Biochemist: The target is a putative toxin-antitoxin system toxin component, PIN family, from Fastidiosibacteraceae.
Target sequence: MPIKTQQEPAEIMKVVLDTNVVYSALYSKNGASYKILTTILAQETVITCISVSLICEYEAVLKRQFDHYFIDQFLRSYIDCSEKILIAYRYRPTGCDDKDEMVLEAAINAPADYLITHNVKDFKGAKSFNLEVVTPQQFLNVLKEINHG
Starting nanobody, numbered sequentially along the chain: EVQLVESGGGLVQPGGSLRLSCAASGRTFSIDGVGWYRQAPGKGRELVAGIVVKYDDPGYADSVKGRFTISRDNAKNTLYLQMNSLRPEDTAVYYCAFARFFFDLIRGDDADYWGQGTLVTVSS

Structure prediction before any mutation:
């Protein structure tokens, strides 16, 4: 007969947010991107992962649209709450743009369980690295199943 | 729930000063950002000054930097806006706003709690 001899340890799910998800979360509180960001900030079961290159891209993209003060404070908070990833492996995709490369590099080197993006098709190269690429809405569904299961 | 009540608006001559107050009541433990907005007639609501509560770090719109000072009195649960060197273009209804996530202050109508507004008129 099987013996249940231990409690399962809490597993922390690692994710990387594509820049367009972070942008969408700051742009509107009414979408899946906002719900994911606020849920991650409120929970200890999911951790965001970042690299220097990814944070630099967030800064460049977000400061074109939003007030610099608030983006500085947002990035400060995001970095404080994130796992910092050293890039030991540079991925050379045949199907990704240069900015998608840095997002994918962070996810591979973490390694992340999920890469969350509005544009899943941009990350075809992720299939060779045990990495799930999902939309914000798809990730919300993952969170609901985990929280209920 | 949080209730916000602004006071201190009025008519002032160019170059004058006013101090706006925002008294907060209710459960403020979950508030991450606080700020002052203004809305001139026929225009959208714009953030004037804000504080990220976690860092207690004030920020200002370029149009008011050096003239306006945002501050908090935690014992009184009150947010202030000291407005100096007032100009006619500062004429607006000023709103106090509180947000559970400070980055909701970026979007003009997305804060969770709002005061009723107080009118500031800068005119000769």
């Amino acid at each position: 007969m099987p013996i249940k001899t231990q409690q399962e340890p809490a597993e922390i799910m690692k994710v990387v947010l594509d820049t367009n998800v972070v942008y969408s979360a700051l742009y509107s509180k009414n979408g899946a991107s906002y719900k994911i960001l606020t849920t991650i900030l409120a929970q200890e079961t999911v951790i965001t992962c970042i690299s220097v290159s990814l944070i630099c891209e967030y800064e460049a993209v977000l400061k074109r649209q939003f007030d610099h003060y608030f983006i500085d404070q947002f990035l400060r908070s995001y970095i404080d709450c994130s796992e910092k990833i050293l890039i030991a492996y540079r991925y050379r995709p045949t199907g990704c743009d240069d900015k998608d490369e840095m997002v994918l590099e962070a996810a591979i080197n973490a390694p992340a369980d999920y890469l969350i993006t509005h544009n899943v098709k941009d990350f075809k190269g992720a299939k060779s690295f045990n990495l799930e690429v999902v939309t914000p809405q798809q990730f919300l569904n993952v969170l609901k199943e985990i929280n209920h299961g | 729930e949080v209730q916000l009540v602004e006071s201190g608006g009025g008519l002032v001559q160019p170059g004058g000063s006013l101090r706006l107050s925002c008294a907060a009541s209710g459960r403020t433990f979950s508030i991450d950002g606080v700020g002052w907005y203004r809305q001139a007639p026929g225009k959208g609501r714009e953030l004037v000054a804000g504080i990220v509560v976690k860092y207690d770090d004030p920020g200002y719109a370029d149009s008011v930097k050096g003239r306006f000072t945002i501050s908090r009195d935690n014992a009184k649960n009150t947010l202030y806006l000291q407005m100096n060197s007032l100009r006619p273009e500062d004429t607006a209804v000023y709103y106090c706003a509180f947000a559970r996530f400070f980055f909701d202050l970026i979007r003009g109508d997305d804060a969770d709690y709002w005061g009723q507004g107080t009118l500031v008129t800068v005119s000769s």
All structures and binding effects discussed here come from computation; none has been measured at the bench. What's the predicted binding verdict on F103E? Phe103, in CDR3, sits among the target's Leu26, Tyr34, Leu37, Thr38, Leu41 and Phe74.

Structural biologist: Unfavorable: much weaker predicted binding. The model can't place Glu103 reliably, so there are no new contacts to read. The likely reason is that a negative charge suits this largely greasy pocket badly. The parent sequence keeps Phe103.

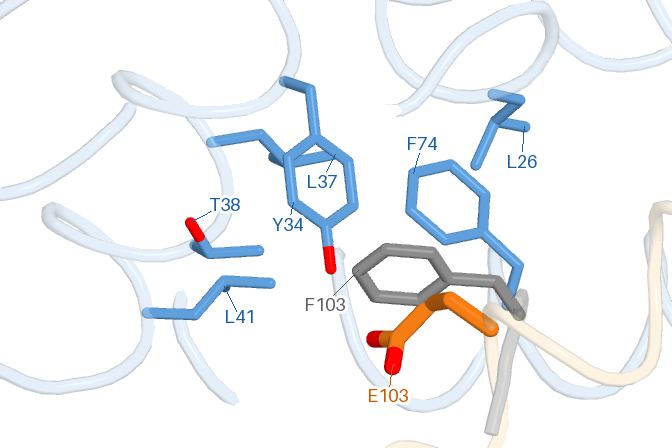
Close-up of F103E, with the old side chain in gray, the new one in orange and target residues Leu26, Tyr34, Leu37, Thr38, Leu41 and Phe74 in blue. Here and below, any dashes link polar atoms that lie close in one sampled model; some don't hold up in repeat predictions, and the text doesn't count them.

Biochemist: What does D110S do to binding? Asp110, late in CDR3, lies against the target's Lys29 and forms a hydrogen bond to it through its backbone.

Structural biologist: Nothing notable; predicted binding holds about steady, and the parent sequence stays as it is. Ser110 loses the side-chain packing but keeps the backbone hydrogen bond to Lys29, which may be why so little changes.

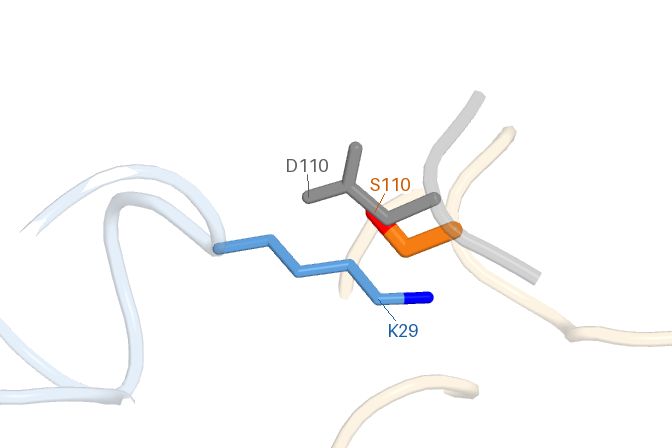
Close-up of D110S beside target residue Lys29.

Biochemist: I would be grateful to learn whether the Y55W mutant is expected to keep, gain or lose binding. Tyr55, in CDR2, packs against the target's Arg76 and hydrogen-bonds to Asp80.

Structural biologist: It is likely to keep it, with no real change predicted, so Tyr55 stays. Trp55 rests on Arg76 and Asp80 and hydrogen-bonds to Ser77, while the binder's Lys54 gains a salt bridge with Asp80. One large aromatic ring seems to stand in for another.

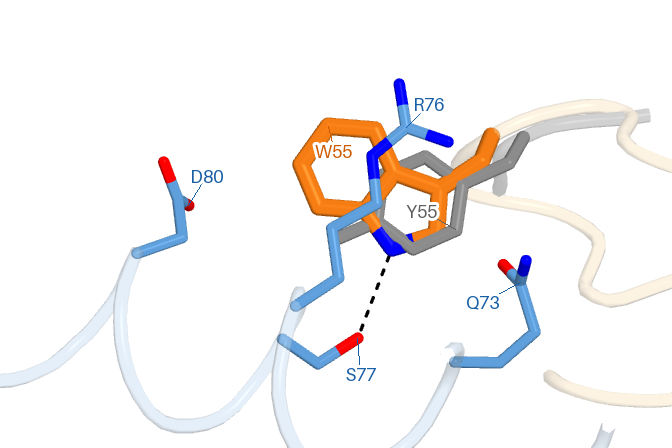
Close-up of Y55W with target residues Gln73, Arg76, Ser77 and Asp80.

Biochemist: Hey, Y55W again, now with F101L, L105K and I106L: good idea or bad idea? In CDR3, Phe101 touches the target's Thr38, Leu105 touches Phe70, and Ile106 touches Phe66 and Phe70. Tyr55 has the contacts we just covered.

Structural biologist: Bad idea; binding is predicted to drop sharply, and none of the four is kept. No replaced side chain is placed reliably. Y55W alone was neutral, so suspicion falls on the CDR3 replacements, perhaps on L105K, which puts a charge where a greasy side chain met Phe70. Nothing here separates them, though.

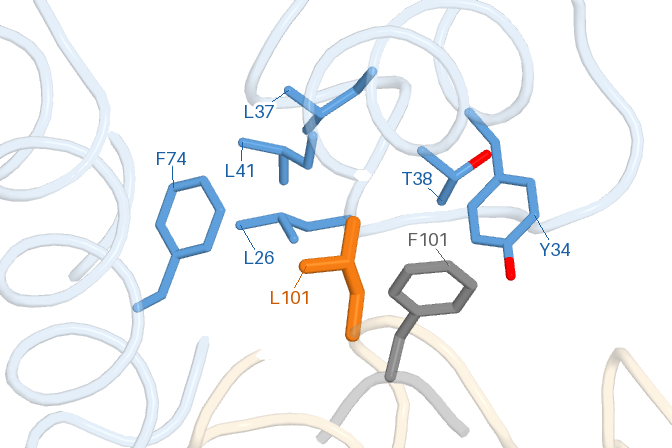
Close-up of F101L with target residues Leu26, Tyr34, Leu37, Thr38, Leu41 and Phe74.

Biochemist: What's the verdict on F103M? This is the same Phe103, in its pocket of Leu26, Tyr34, Leu37, Thr38, Leu41 and Phe74.

Structural biologist: Favorable: stronger predicted binding, so F103M joins the parent sequence. Met103 keeps all those contacts except Thr38. Elsewhere, the binder's Gly50 and Asp57 gain backbone hydrogen bonds to Gln73 and Lys54 gains a salt bridge with Asp80, while Phe102 loses Phe74 and Leu105 loses Phe70. Methionine is greasy and flexible, which probably suits this pocket.

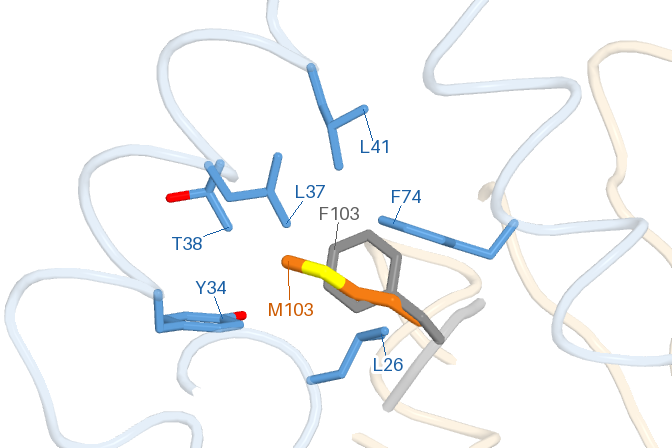
Close-up of F103M with target residues Leu26, Tyr34, Leu37, Thr38, Leu41 and Phe74.

Biochemist: What does Y55R do to binding? In the new parent sequence, Tyr55 packs on the target's Arg76, Ser77 and Asp80 and hydrogen-bonds to Asp80.

Structural biologist: It strengthens predicted binding, and Arg55 is carried forward. The new side chain covers the same three residues and forms a salt bridge with Asp80, the likely source of the gain. There are costs: Arg55 lies close to the like-charged Arg76, Lys54 gives up its own salt bridge with Asp80, and Lys65 lets go of Tyr69.

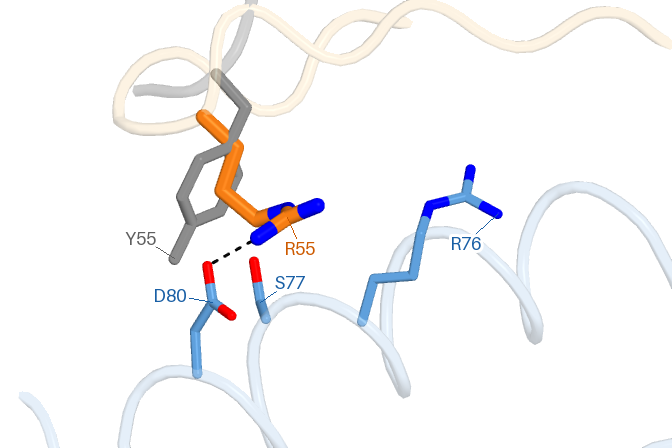
Close-up of Y55R with target residues Arg76, Ser77 and Asp80.

Biochemist: I would be grateful to learn whether the V52I, R55L, F101V, I106V mutant is expected to keep, gain or lose binding. Val52, in CDR2, packs on the target's Gln73, and Arg55 has the contacts just described. In CDR3, Phe101 touches Thr38 and Leu41, and Ile106 touches Phe66 and Phe70.

Structural biologist: It is likely to lose a great deal of binding, so the parent sequence stands. Ile52 still meets Gln73, but Leu55 loses Ser77 and the salt bridge, Val101 has no steady contact, and Val106 keeps only Phe70. Smaller side chains in CDR3 may leave gaps, but the four replacements can't be told apart.

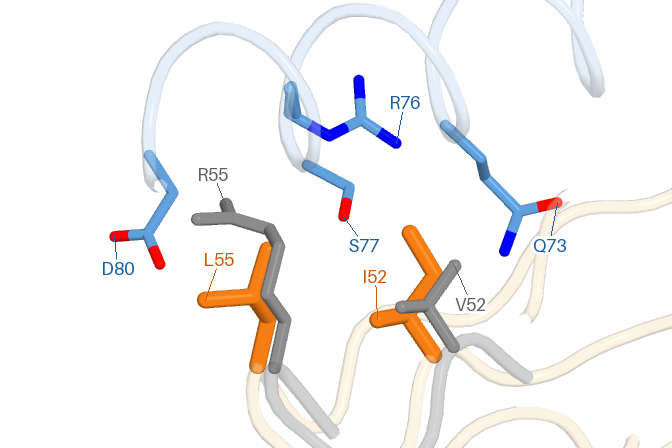
Close-up of R55L and V52I with target residues Gln73, Arg76, Ser77 and Asp80.

Biochemist: Hey, R107K: good idea or bad idea? Arg107, in CDR3, hydrogen-bonds to the target's backbone at Ala25 and Leu26, and packs on Leu26, Tyr27, Ser28, Lys29 and Tyr34.

Structural biologist: Neither, really. Binding is predicted to hold about steady, and Arg107 stays. Lys107 makes fewer contacts, a hydrogen bond to the backbone of Tyr27 and packing on that residue. Keeping a positive charge that can still reach the target's backbone may be enough.

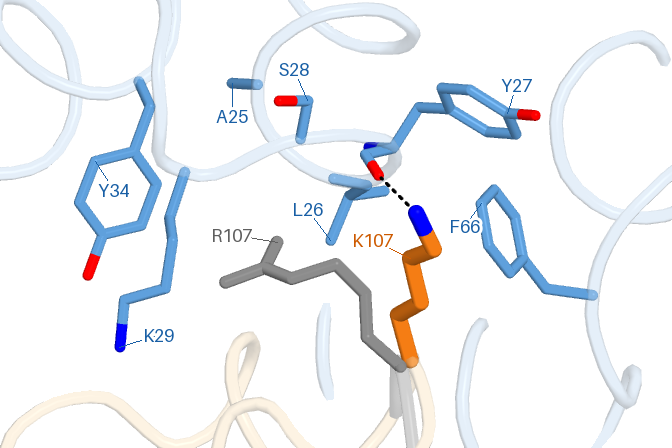
Close-up of R107K with target residues Ala25, Leu26, Tyr27, Ser28, Lys29, Tyr34 and Phe66.

Biochemist: And the verdict on R107D, at that same arginine with those same contacts?

Structural biologist: Unfavorable: far weaker predicted binding, so Arg107 stays again. Asp107 has no reliable placement. It is shorter and reverses the charge, so it probably can't replace arginine's hydrogen bonds to the target's backbone.

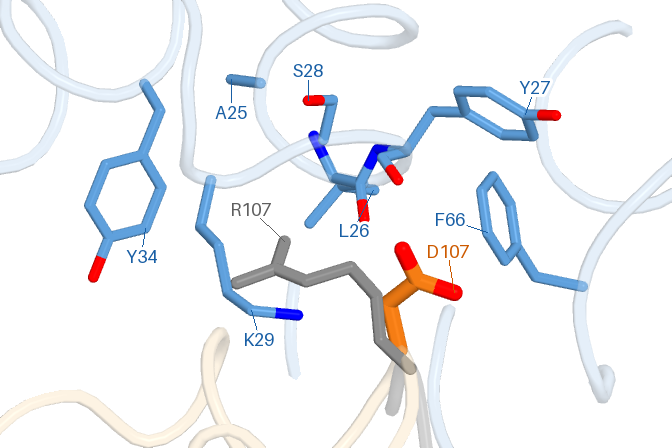
Close-up of R107D with target residues Ala25, Leu26, Tyr27, Ser28, Lys29, Tyr34 and Phe66.

Biochemist: What does the set G50S, R55L, F101H, I106V do? Gly50, in CDR2, makes a backbone hydrogen bond to the target's Gln73. Arg55 bridges to Asp80 beside Arg76, Phe101 touches Thr38 and Leu41, and Ile106 touches Phe66 and Phe70.

Structural biologist: It strengthens predicted binding, and all four enter the parent sequence. Ser50 keeps the backbone bond and adds a side-chain hydrogen bond to Gln73. Leu55 still covers Arg76, Ser77 and Asp80 without the salt bridge, His101 keeps Thr38, and Val106 adds Leu26. Lys54 also gains a hydrogen bond to Ser77. The extra polar contact at Ser50 may help, but the gain belongs to the group.

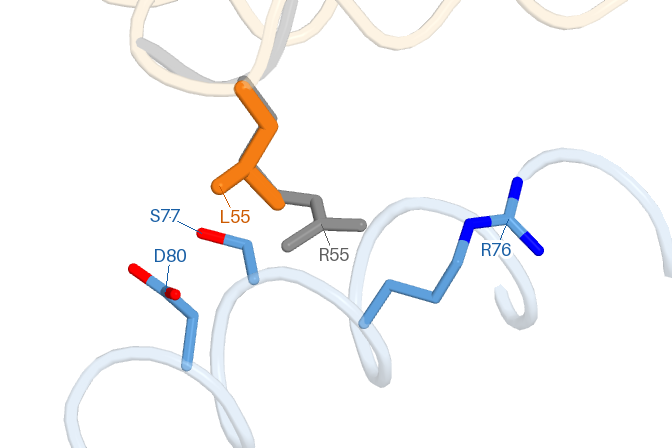
Close-up of R55L with target residues Arg76, Ser77 and Asp80.

Biochemist: I would be grateful to learn how S50Y, G59T, H101S and M103L together are expected to affect binding. Ser50 holds the target's Gln73, Gly59 in CDR2 only grazes Tyr69 and Gln73, and His101 touches Thr38. Met103 now packs on Ala25, Tyr34, Leu37, Thr38 and Phe74.

Structural biologist: The mutant is likely to lose much of its binding, and the parent sequence is unchanged. The whole pose shifts. Tyr50 reaches Gln73 and Ser77, Thr59 meets Arg76, Ser101 keeps Thr38, and Leu103 contacts Leu26, Leu37, Phe70 and Phe74. Leu47 and Val52, however, lose Phe70 and Gln73. Added bulk in CDR2 could be forcing the shift, though no single replacement can be blamed.

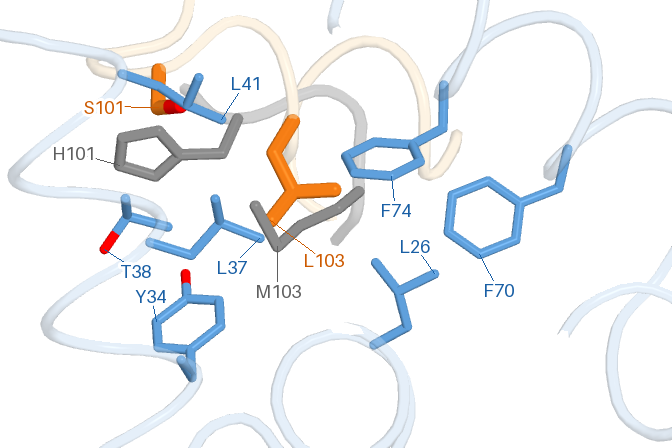
Close-up of M103L and H101S with target residues Leu26, Tyr34, Leu37, Thr38, Leu41, Phe70 and Phe74.

Biochemist: Hey, G59S on its own: good idea or bad idea? Gly59 still only grazes Tyr69 and Gln73.

Structural biologist: Bad idea; predicted binding drops sharply, and Gly59 stays. Ser59 actually gains a hydrogen bond to the backbone of Tyr69 and packs on Gln73. Meanwhile Lys54 loses Ser77, Leu55 loses Arg76, and Met103 loses Ala25. Even a small side chain may crowd this spot, though the contacts alone don't account for so large a drop.

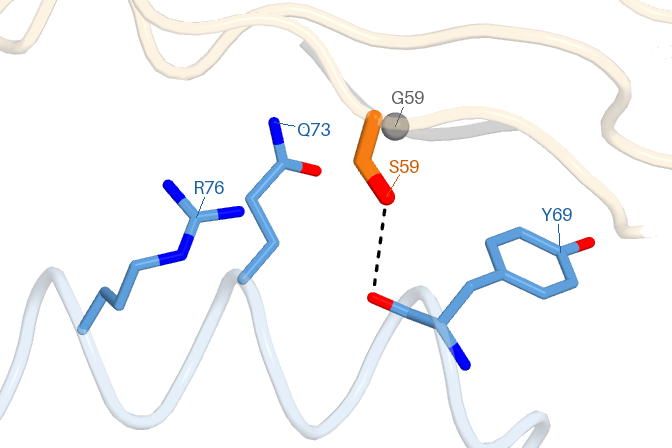
Close-up of G59S with target residues Tyr69, Gln73 and Arg76.

Biochemist: What's the verdict on D57A, G59L, V106M and D110N together? Asp57, in CDR2, makes a backbone hydrogen bond to the target's Gln73 and a salt bridge with Arg76. Gly59 is as before, Val106 packs on Leu26, Phe66 and Phe70, and Asp110 packs on Lys29.

Structural biologist: Unfavorable: far weaker predicted binding, with nothing carried forward. None of the new side chains is placed reliably. D57A removes the charge that pairs with Arg76, and G59L adds bulk where serine alone already did badly. Either could contribute, but the test doesn't isolate them.

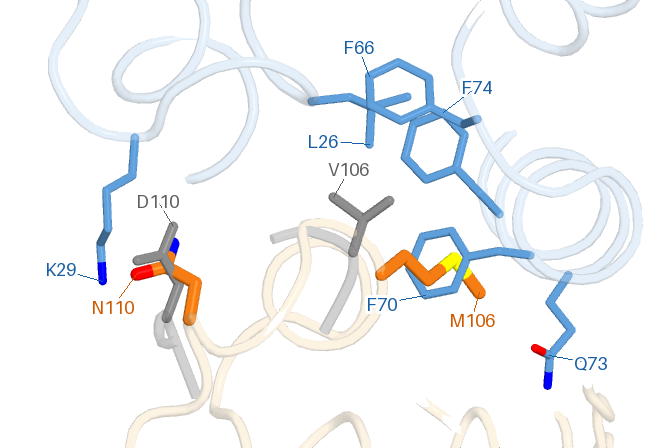
Close-up of V106M and D110N, the mutant laid onto the earlier design's pose, with target residues Leu26, Lys29, Phe66, Phe70, Gln73 and Phe74.

Biochemist: What does S50D, I51W, D57V, F102L do to binding? Ser50 and Asp57 have the contacts already given. Ile51, in CDR2, hardly meets the target's Gln73, and Phe102, in CDR3, packs on Phe70, Gln73 and Phe74.

Structural biologist: It weakens predicted binding severely, so the parent sequence remains. Again, the new side chains can't be placed with confidence. Losing the Asp57 charge opposite Arg76 is one plausible cause, and losing the Phe102 ring is another.

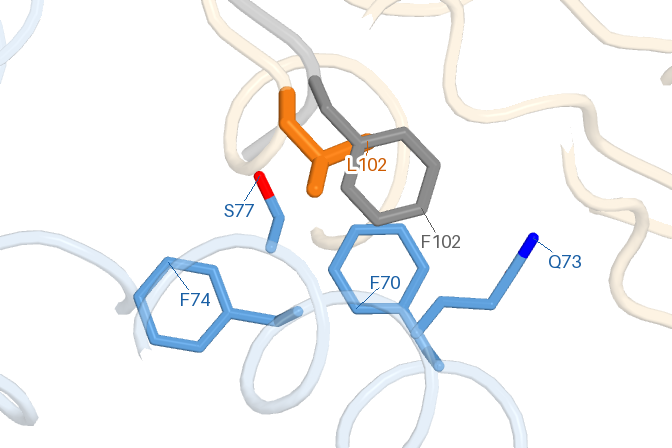
Close-up of F102L, the mutant laid onto the earlier design's pose, with target residues Phe70, Gln73, Phe74 and Ser77.

Biochemist: I would be grateful to learn whether the P58D mutant is expected to keep, gain or lose binding. Pro58, in CDR2, comes only marginally near the target's Gln73 and Arg76.

Structural biologist: It is likely to lose binding, a plain drop rather than a collapse, and Pro58 stays. Asp58 touches the target as little as proline did. Around it, Leu47 loses its backbone hydrogen bond to Tyr69 and Phe102 loses Phe70, while Ala61, Asp62 and Lys65 pick up new packing. Those mixed changes don't clearly explain the result.

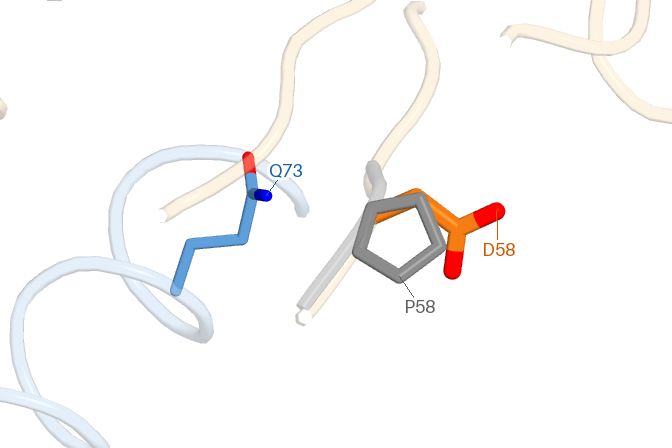
Close-up of P58D with target residue Gln73.

Biochemist: Hey, L55I, D57E, D104K and R107V: good idea or bad idea? Leu55 covers the target's Arg76, Ser77 and Asp80, and Asp57 pairs with Arg76. Asp104, in CDR3, packs on and hydrogen-bonds to Tyr34, and Arg107 hydrogen-bonds to the backbone of Ala25 and Leu26.

Structural biologist: Bad idea; predicted binding falls steeply, and the parent sequence holds. Ile55 keeps only Arg76. Glu57 preserves both the hydrogen bond and the salt bridge, but Lys104 scarcely meets Tyr34, and Val107 packs on Leu26, Lys29 and Tyr34 without hydrogen bonds. The lost polar contacts in CDR3 probably matter, though the shares can't be divided.

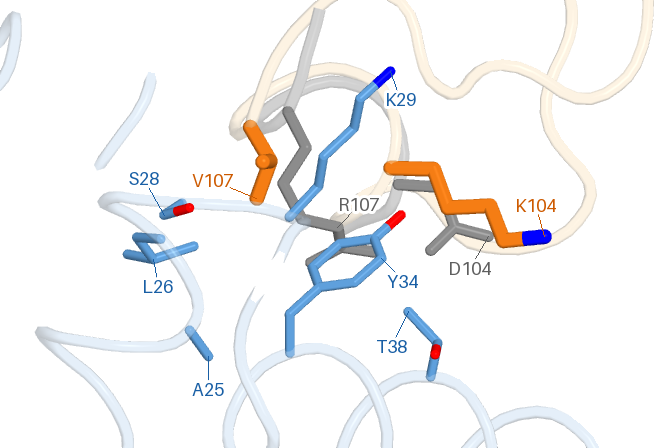
Close-up of R107V and D104K, the old binder laid onto the new pose, with target residues Ala25, Leu26, Ser28, Lys29, Tyr34 and Thr38.

Biochemist: What's the verdict on I51L, L55V, D57E and G59S together? All four sit in CDR2: Ile51 and Gly59 make only marginal contact, Leu55 covers the target's Arg76, Ser77 and Asp80, and Asp57 holds Gln73 and Arg76.

Structural biologist: Unfavorable: much weaker predicted binding, and no replacement is kept. None of the new side chains is placed reliably. G59S was already predicted to be very harmful alone, so it may account for much of this. The other three remain unresolved.

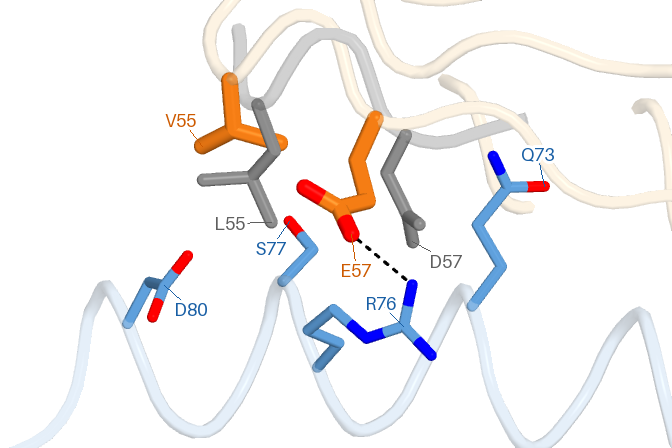
Close-up of L55V and D57E with target residues Gln73, Arg76, Ser77 and Asp80.

Biochemist: Which design comes out best overall, then?

Structural biologist: The parent sequence as it now stands. It differs from the starting nanobody by G50S, Y55L, F101H, F103M and I106V, and its predicted binding is far stronger.
Best design: EVQLVESGGGLVQPGGSLRLSCAASGRTFSIDGVGWYRQAPGKGRELVASIVVKLDDPGYADSVKGRFTISRDNAKNTLYLQMNSLRPEDTAVYYCAFARHFMDLVRGDDADYWGQGTLVTVSS

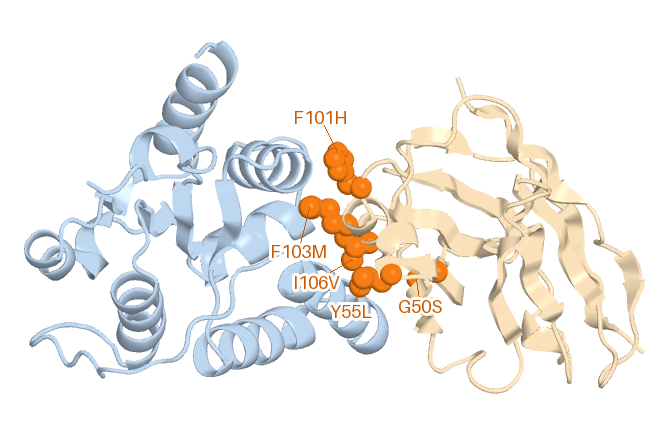
The whole complex, target in pale blue and binder in pale orange, with side chains that differ from the start as orange spheres.

Biochemist: So what does this target want from a binder?

Structural biologist: The predictions favor a greasy CDR3 core. Position 103 wants an uncharged, greasy side chain: methionine beats phenylalanine, glutamate fails badly, and leucine is unresolved because it was tried only in a losing group. Phe102, Leu105 and a greasy residue at 106, isoleucine or valine, cover the target's Phe70 and its neighbors.

Around that core, position 107 wants a positive charge near the target's Ala25 to Tyr27 stretch. Arginine and lysine look equivalent, while aspartate is strongly disfavored. Asp104 to Tyr34 and Asp57 to Arg76 look worth keeping, but they were only ever changed within losing groups. Even D57E, which kept its contacts in one of them, is not cleared.

Position 55 is more forgiving: tyrosine, tryptophan, arginine and leucine all appear workable over Arg76, Ser77 and Asp80. Serine at 50 and histidine at 101 came in with a winning group, so their own worth is unproven. Serine at 110 also looked tolerable in the starting design.

The clearest things to avoid are a negative charge at 103 or 107 and any side chain at Gly59, where serine alone was very costly. Pro58 is also best left alone. Both residues barely touch the target, so a position's direct contacts don't tell you everything about its importance.